The target was the poxvirus (Chordopoxvirinae) protein E3 homolog, with the sequence: MDLLSCTVNDAEIFSLVKKEVLSLNTNDYTTAISLSNRLKINKKKINQQLYKLQKEDTVKMVPSNPPKWFKNYNCDNGEKHDSKLEQKNHIPNHIFSDTVPYKKIINWKDKNPCIVLNEYCQFTCRDWSIDITTSGKSHCPMFTATVIISGIKFKPAIGNTKREAKYNASKITMDEILDSVIIKF

The starting design was a 90-residue minibinder, with the sequence: GLEQQLEDLLEILADLFQDEIQLKKKIRAEKREIRRLRRAGGSPRIKRDIRRAKDHKEFFEEVLEMLYQGIGETQRAIRRARRAIRRANS

This is the structural model for those sequences.
Amino acid sequence: MDLLSCTVNDAEIFSLVKKEVLSLNTNDYTTAISLSNRLKINKKKINQQLYKLQKEDTVKMVPSNPPKWFKNYNCDNGEKHDSKLEQKNHIPNHIFSDTVPYKKIINWKDKNPCIVLNEYCQFTCRDWSIDITTSGKSHCPMFTATVIISGIKFKPAIGNTKREAKYNASKITMDEILDSVIIKF
Amino acid sequence: GLEQQLEDLLEILADLFQDEIQLKKKIRAEKREIRRLRRAGGSPRIKRDIRRAKDHKEFFEEVLEMLYQGIGETQRAIRRARRAIRRANS
Repeated sequence: MDLLSCTVNDAEIFSLVKKEVLSLNTNDYTTAISLSNRLKINKKKINQQLYKLQKEDTVKMVPSNPPKWFKNYNCDNGEKHDSKLEQKNHIPNHIFSDTVPYKKIINWKDKNPCIVLNEYCQFTCRDWSIDITTSGKSHCPMFTATVIISGIKFKPAIGNTKREAKYNASKITMDEILDSVIIKF
Repeated sequence: GLEQQLEDLLEILADLFQDEIQLKKKIRAEKREIRRLRRAGGSPRIKRDIRRAKDHKEFFEEVLEMLYQGIGETQRAIRRARRAIRRANS
């Protein structure tokens, strides 16, 4: 049995994808590959509909690998949500429980991770620093950098220069943190 | 539209100026710590603590330099947006 007969048109696919996205809970997401597998529709066609839904402001995309697609709760006439306690109950084991505006997440996508670290910590009012250790021979040193935020040490990273180690440590740290924050759409 | 773009840029610029203030405070704090440690002596522990404080200061200074570049880019974008609004209104 094929995934679809030749009679399913783009409008029908759009309705199916829209229904799936509108069933998402606050801060839950889907991906094009997950929808493709569940709906038995080619991923390219799923992506086409997701981008159409984004243009209509029905969904918000967070750039990641794969891209994460969230329901836009504010697209339909100022829909209210007031279940703050319920949102808290579904937070996984996160490092921090900060709420970060979607606009900041998007702005940080292409920035140097050292800049993102600074902006996150300034926005959340968290103290931060970076520790560096040097190992290896003097003509071939290895640098290890560790980001510290609010007293928490994050995963160390190595580099052939101090700058590279700081970049790598900042990237790993911010990737981990931003994957777990609560996004305010 | 053009007016919303300008408002967004102005908000970004205000955030960058606030970040500048806080980074400068962090840099001054590290300078004070280095001076304090130098007065405490030259033991291996103190030398290690001075290096750590210098590494912290250097990192904040690197971020501050990137921040100044971002401020400049944002100011130029604001000027472009204002010119575009004037042209649309003429």

The site combined a helical surface, including N118, E119 and Q122, with a strand running from W128 to I132 and the nearby basic residues K162 and K166. Throughout, residues numbered above 100 belong to the target and the rest to the binder. Binder helix 1 stretched from K103 and K104, past Q122, to D127, while helix 2 lay against the strand and reached I115 and K166. All structures and binding outcomes described here were computed, and none came from an assay. Each step mutated the working design, the best variant up to that point, and was compared with it.

The first step, L16K in helix 1, was predicted to bind more tightly. Leucine had only grazed E119, whereas lysine formed a salt bridge with it. Pairing with this acidic residue apparently outweighed the cost of approaching the positively charged K111, and the mutation was kept.

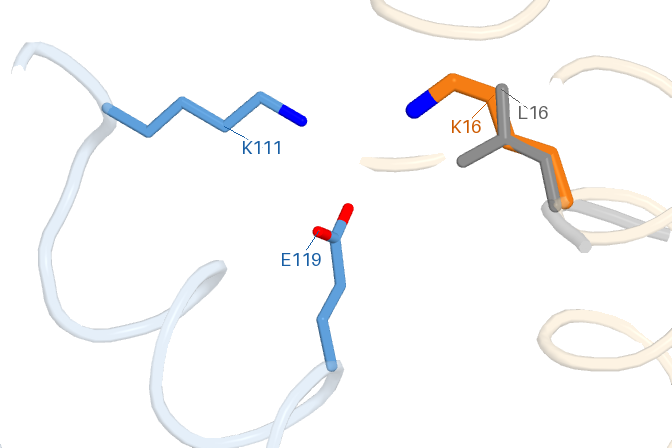
L16K beside target K111 and E119, with the old side chain in gray, the new one in orange and target residues in blue. Throughout, dashed lines are the polar contacts of just the one model drawn; some don't hold up in repeat predictions, and the text doesn't count them.

L67N, in helix 2, also tightened predicted binding and entered the working design. Leucine had made no lasting contact with the target, and asparagine only brushed I115. Elsewhere, E62 came to rest against R163, and K16 no longer lay close to K111, so the benefit may have been indirect.

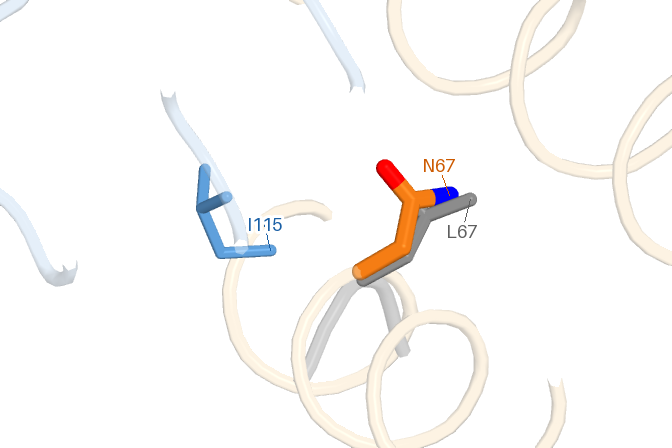
L67N beside target I115.

With Q22E+F60Y+V63L, the binder was predicted to bind more weakly. Glutamate stayed against Q122, tyrosine added a hydrogen bond to the W128 backbone, and the larger leucine reached C114 and W128 as well as N118. However, D19 lost its hydrogen bonds to N118 and Q122, and F59 left L117. The new contacts may have displaced more useful ones, though no single mutation could be blamed. The set was dropped.

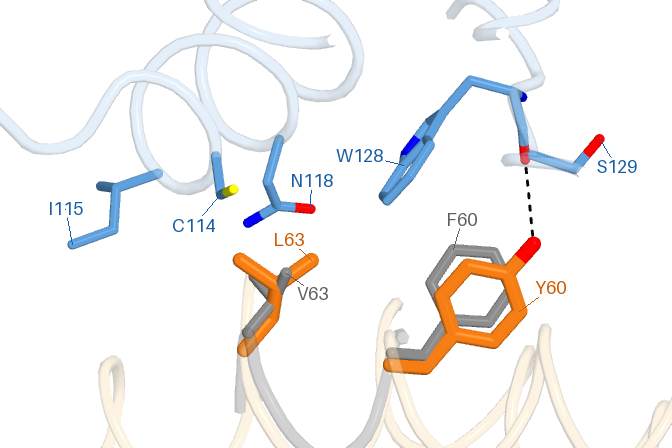
V63L and F60Y with target C114, I115, N118, W128 and S129.

K26M was predicted to bind far more weakly and was rejected. In helix 1, the lysine had paired its charged tip with D127 while lying against W128. Methionine could not form that salt bridge, and the binder adopted a different pose, with M26 against I115 and N118. This suggested that the charge pair helped to position the helix.

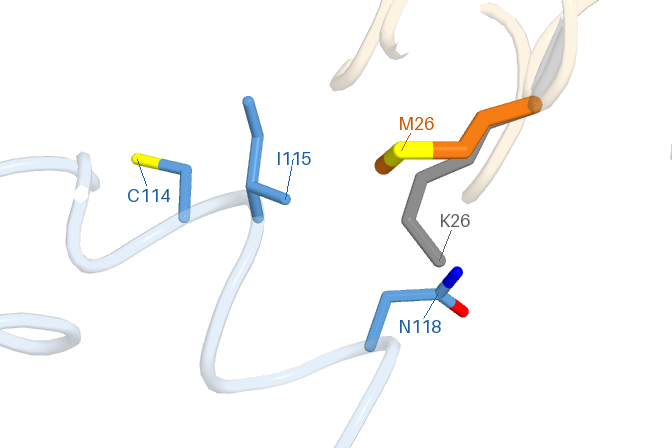
K26M with target C114, I115 and N118, the old binder superimposed on the new pose.

Predicted binding also fell sharply with M66V, which was discarded. Methionine in helix 2 had touched N112 and I115, but valine reached only I115, and E62 lost its packing against R163. A short, β-branched side chain may have fitted this surface poorly or been less favorable in the helix.

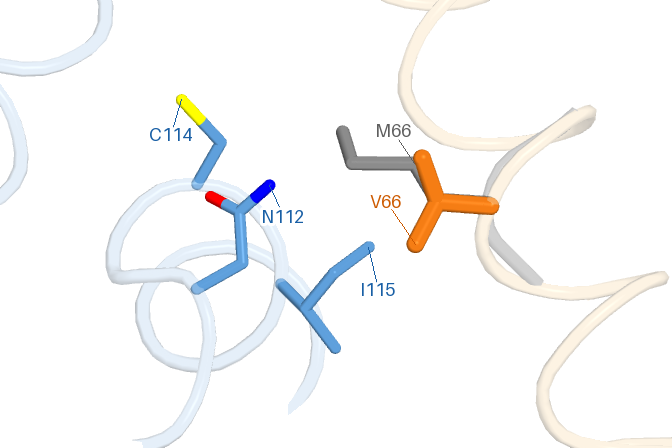
M66V with target N112, C114 and I115.

The next step, K26G+F59P+F60I, was predicted to bind far more weakly and was not retained. The binder could not be placed reliably, so its new contacts were unknown. The mutations removed the lysine that paired with D127, the ring that sat among C114, L117, I130 and K166, and the ring that lay on W128. Glycine and proline also tend to destabilize helices, so both fold and interface may have suffered.

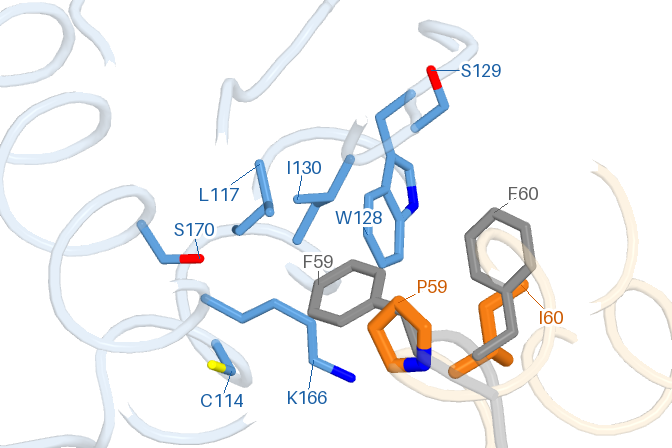
F59P and F60I with target residues including C114, L117, W128, I130 and K166.

K16L+E30L+M66L likewise gave much weaker predicted binding and was set aside. Restoring leucine at position 16 removed the salt bridge to E119. Position 30 had no stable target contact in either form, and L66 preserved the contacts with N112 and I115. D19 also lost its hold on N118 and Q122. The first step implicated K16L, but its share of this large loss could not be separated.

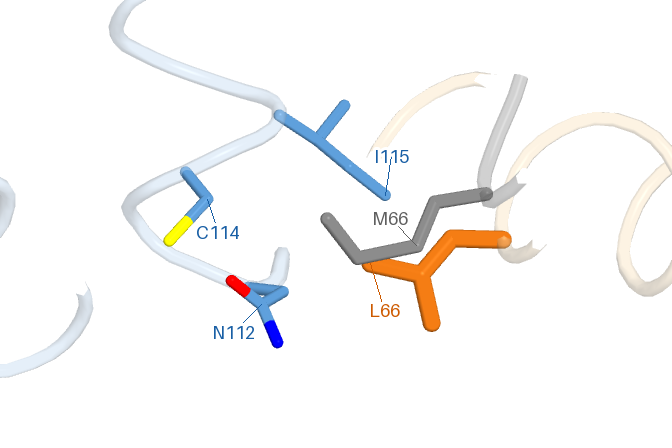
M66L with target N112, C114 and I115.

The variant D19P+E58M+F59W was predicted to bind far more weakly, leaving the working design unchanged. Proline lay against E119 and Q122 without the hydrogen bonds of aspartate, tryptophan touched W128 in place of L117, and position 58 remained unengaged. R52, D55 and H56 all lost packing along the target strand. A proline within helix 1 and extra bulk on helix 2 were both plausible causes.

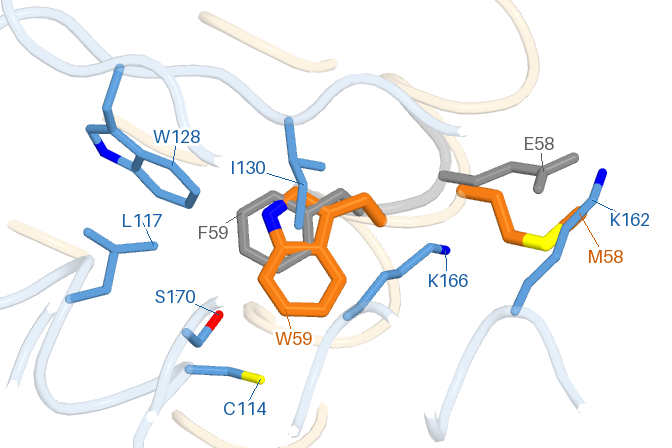
F59W and E58M with target residues including C114, W128, I130, K162 and K166.

L23I weakened predicted binding greatly and was rejected. Both isomers rested on N118, but with isoleucine the neighbors in helix 1 fared worse: D19 lost its hydrogen bonds to N118 and Q122, and K26 its salt bridge to D127. Moving the side-chain branch closer to the backbone probably changed how the helix sat, showing how a conservative mutation could disturb contacts on either side of it.

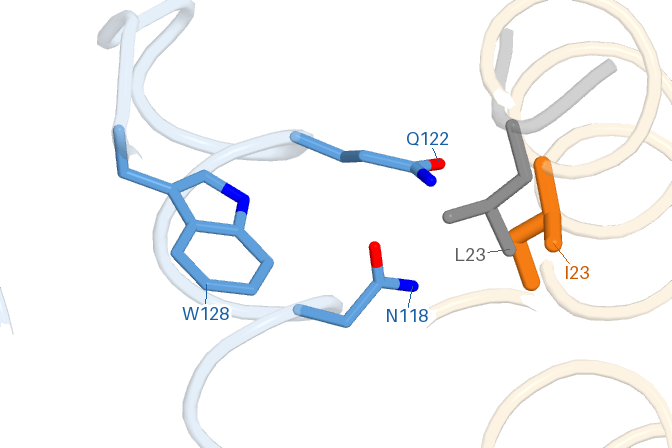
L23I with target N118, Q122 and W128.

D19S+Q22N+F59T was predicted to bind more tightly and became the working design. Serine kept the hydrogen bonding of aspartate, added a bond to Q122 and removed a negative charge beside E119. Asparagine hydrogen-bonded to Q122, where glutamine had simply packed. Threonine gave up C114 and L117 but lay against W128, I130 and K166, hydrogen-bonding to the last. D15 and Q18 also engaged Q122 and I12 met N107, although K26 lost its packing on W128. Reduced repulsion and better polar pairing offered a likely explanation, with the credit belonging to the set as a whole.

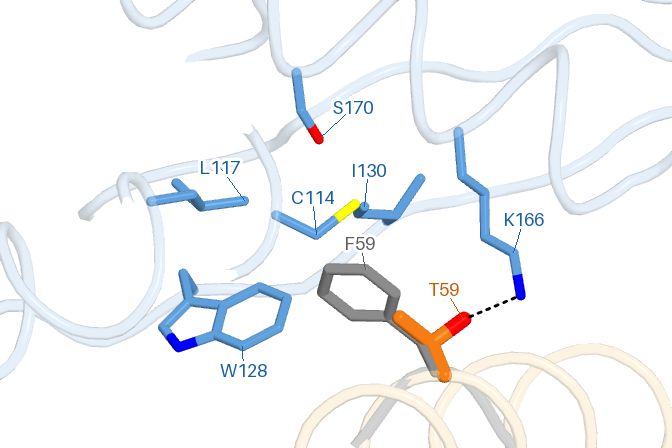
F59T with target residues including C114, L117, W128, I130 and K166.

On this background, S19M+L23Y+R52F was predicted to bind far more weakly and was dropped. Methionine replaced the hydrogen bonds of serine with packing against E119 and Q122. Phenylalanine touched D131 and T133 but forfeited the salt bridge to D131. Tyrosine added hydrogen bonds to N118 and W128, while I12, Q18 and T59 each lost some packing. The gains apparently failed to compensate for placing nonpolar groups against polar partners.

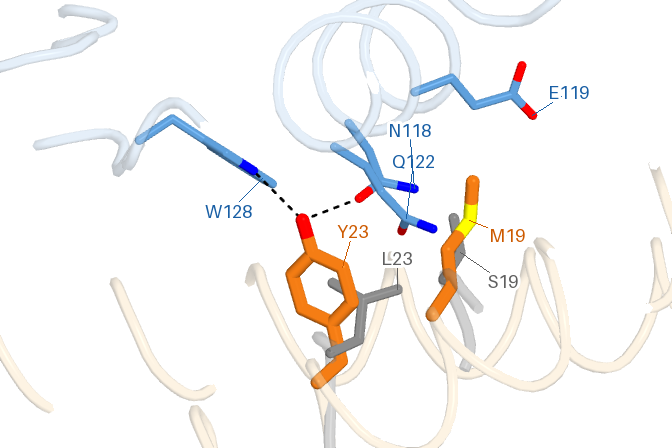
S19M and L23Y with target N118, E119, Q122 and W128.

D55L left predicted binding about the same and was not adopted. The helix 2 aspartate had lain against I132 and paired with K162, whereas leucine scarcely reached either. E58 formed its own salt bridge with K162, which may have covered the loss.

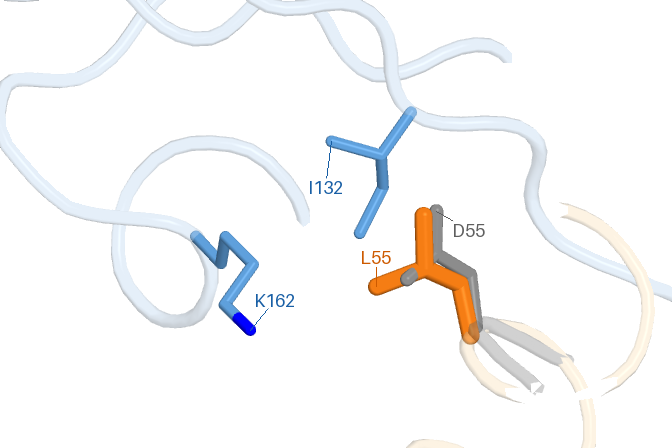
D55L with target I132 and K162.

Q18R+F60Y+M66L was predicted to bind about as tightly as the working design, which stayed in place. Arginine rested on Q122 as glutamine had. Tyrosine again hydrogen-bonded to the W128 backbone but left S129, leucine kept I115 but not N112, and S19 lost a hydrogen bond to Q122. These changes were either minor or offset one another.

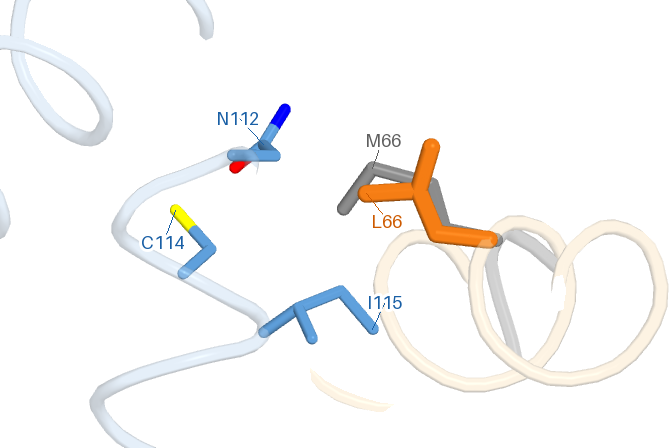
M66L beside target N112, C114 and I115.

M66L alone made no appreciable difference to predicted binding, and methionine was retained. Leucine, like valine earlier, touched I115 without N112. Losing N112 was therefore unlikely to explain the valine result, and side-chain length or branching seemed more important, although the backgrounds differed.

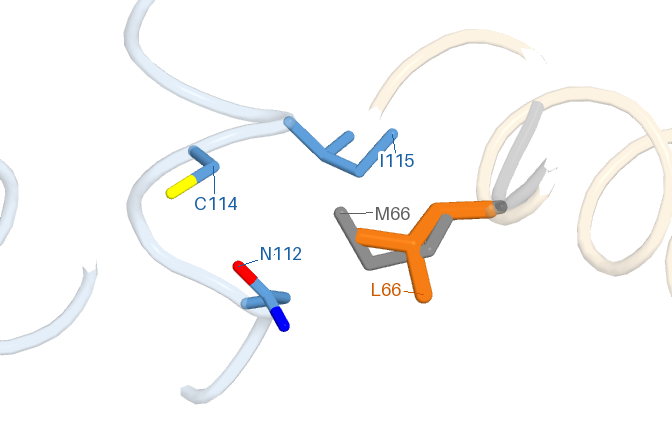
M66L with target N112, C114 and I115.

After the charge reversal R51E, predicted binding was essentially unchanged. Neither side chain at this helix 2 position made a persistent target contact, which probably explained the indifference to charge. The mutation was not carried forward.

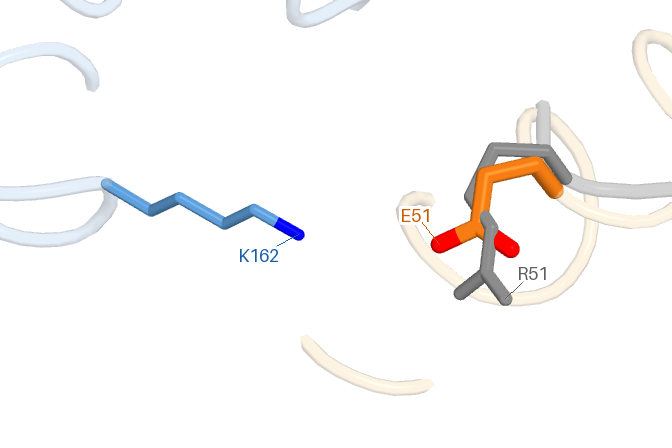
R51E with target K162.

H56F was predicted to bind with similar strength and was not kept. Histidine had touched S129 and hydrogen-bonded to D131, while phenylalanine lay along S129, I130 and D131. Broader contact with the strand may have balanced the loss of that bond and of packing by R52 and D55.

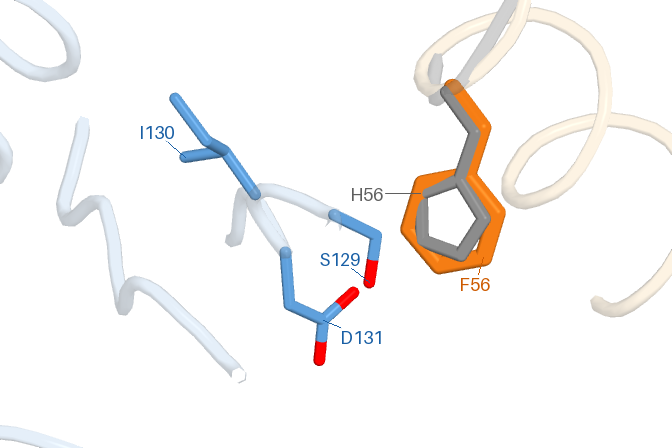
H56F with target S129, I130 and D131.

S19T left predicted binding about level, so serine remained. Threonine, which also carries a hydroxyl, reproduced the hydrogen bonds to N118 and Q122. L23 no longer rested on N118, at no evident net cost.

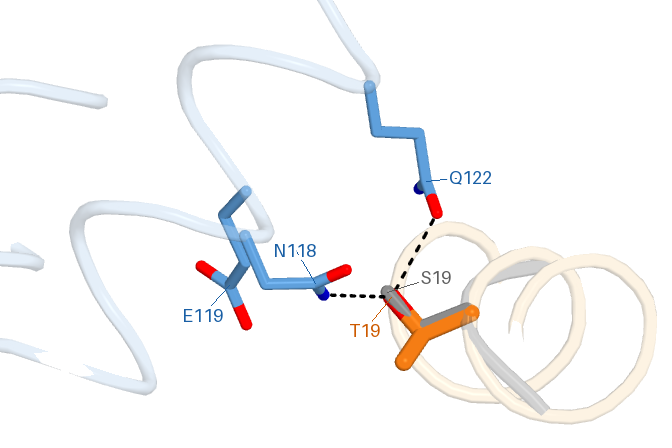
S19T with target N118, E119 and Q122.

The best design overall carried L16K+D19S+Q22N+F59T+L67N. Its interface was modelled with confidence, and it was predicted to bind far more tightly than the starting design.

Its sequence was: GLEQQLEDLLEILADKFQSEINLKKKIRAEKREIRRLRRAGGSPRIKRDIRRAKDHKETFEEVLEMNYQGIGETQRAIRRARRAIRRANS

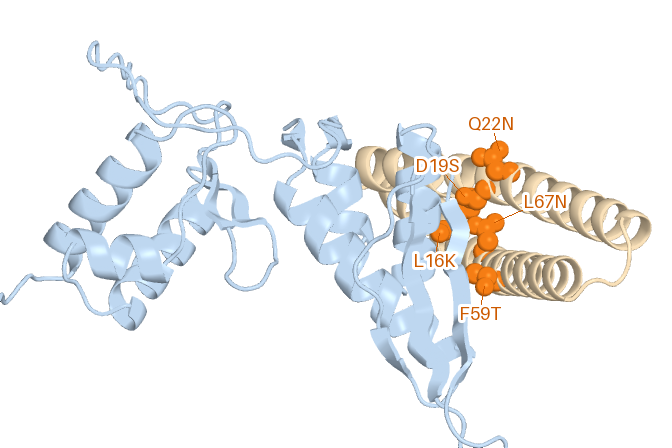
The whole final complex, with the target in pale blue, the binder in pale orange and the side chains that differ from the start as orange spheres.

Taken together, the predictions favored a helix 1 that matched the target's charges and hydrogen-bonding groups: lysine at 16 for E119, lysine at 26 for D127, and serine or threonine at 19 for N118 and Q122, with leucine at 23. Asparagine at 22 and threonine at 59 were favored in combination with S19. On helix 2, the preferred designs had an aromatic ring at 60 against W128, methionine or leucine at 66 against I115, and asparagine rather than leucine at 67. Salt bridges from D8, D15, R52 and E62 completed the modelled interface, though none was tested alone, while positions 51, 55 and 56 tolerated the substitutions tried. The predictions argued against β-branched residues at 23 and 66 and against removing the charge at 26. Less directly, from combined mutations, they disfavored proline or glycine within the binding helices and nonpolar residues at 19.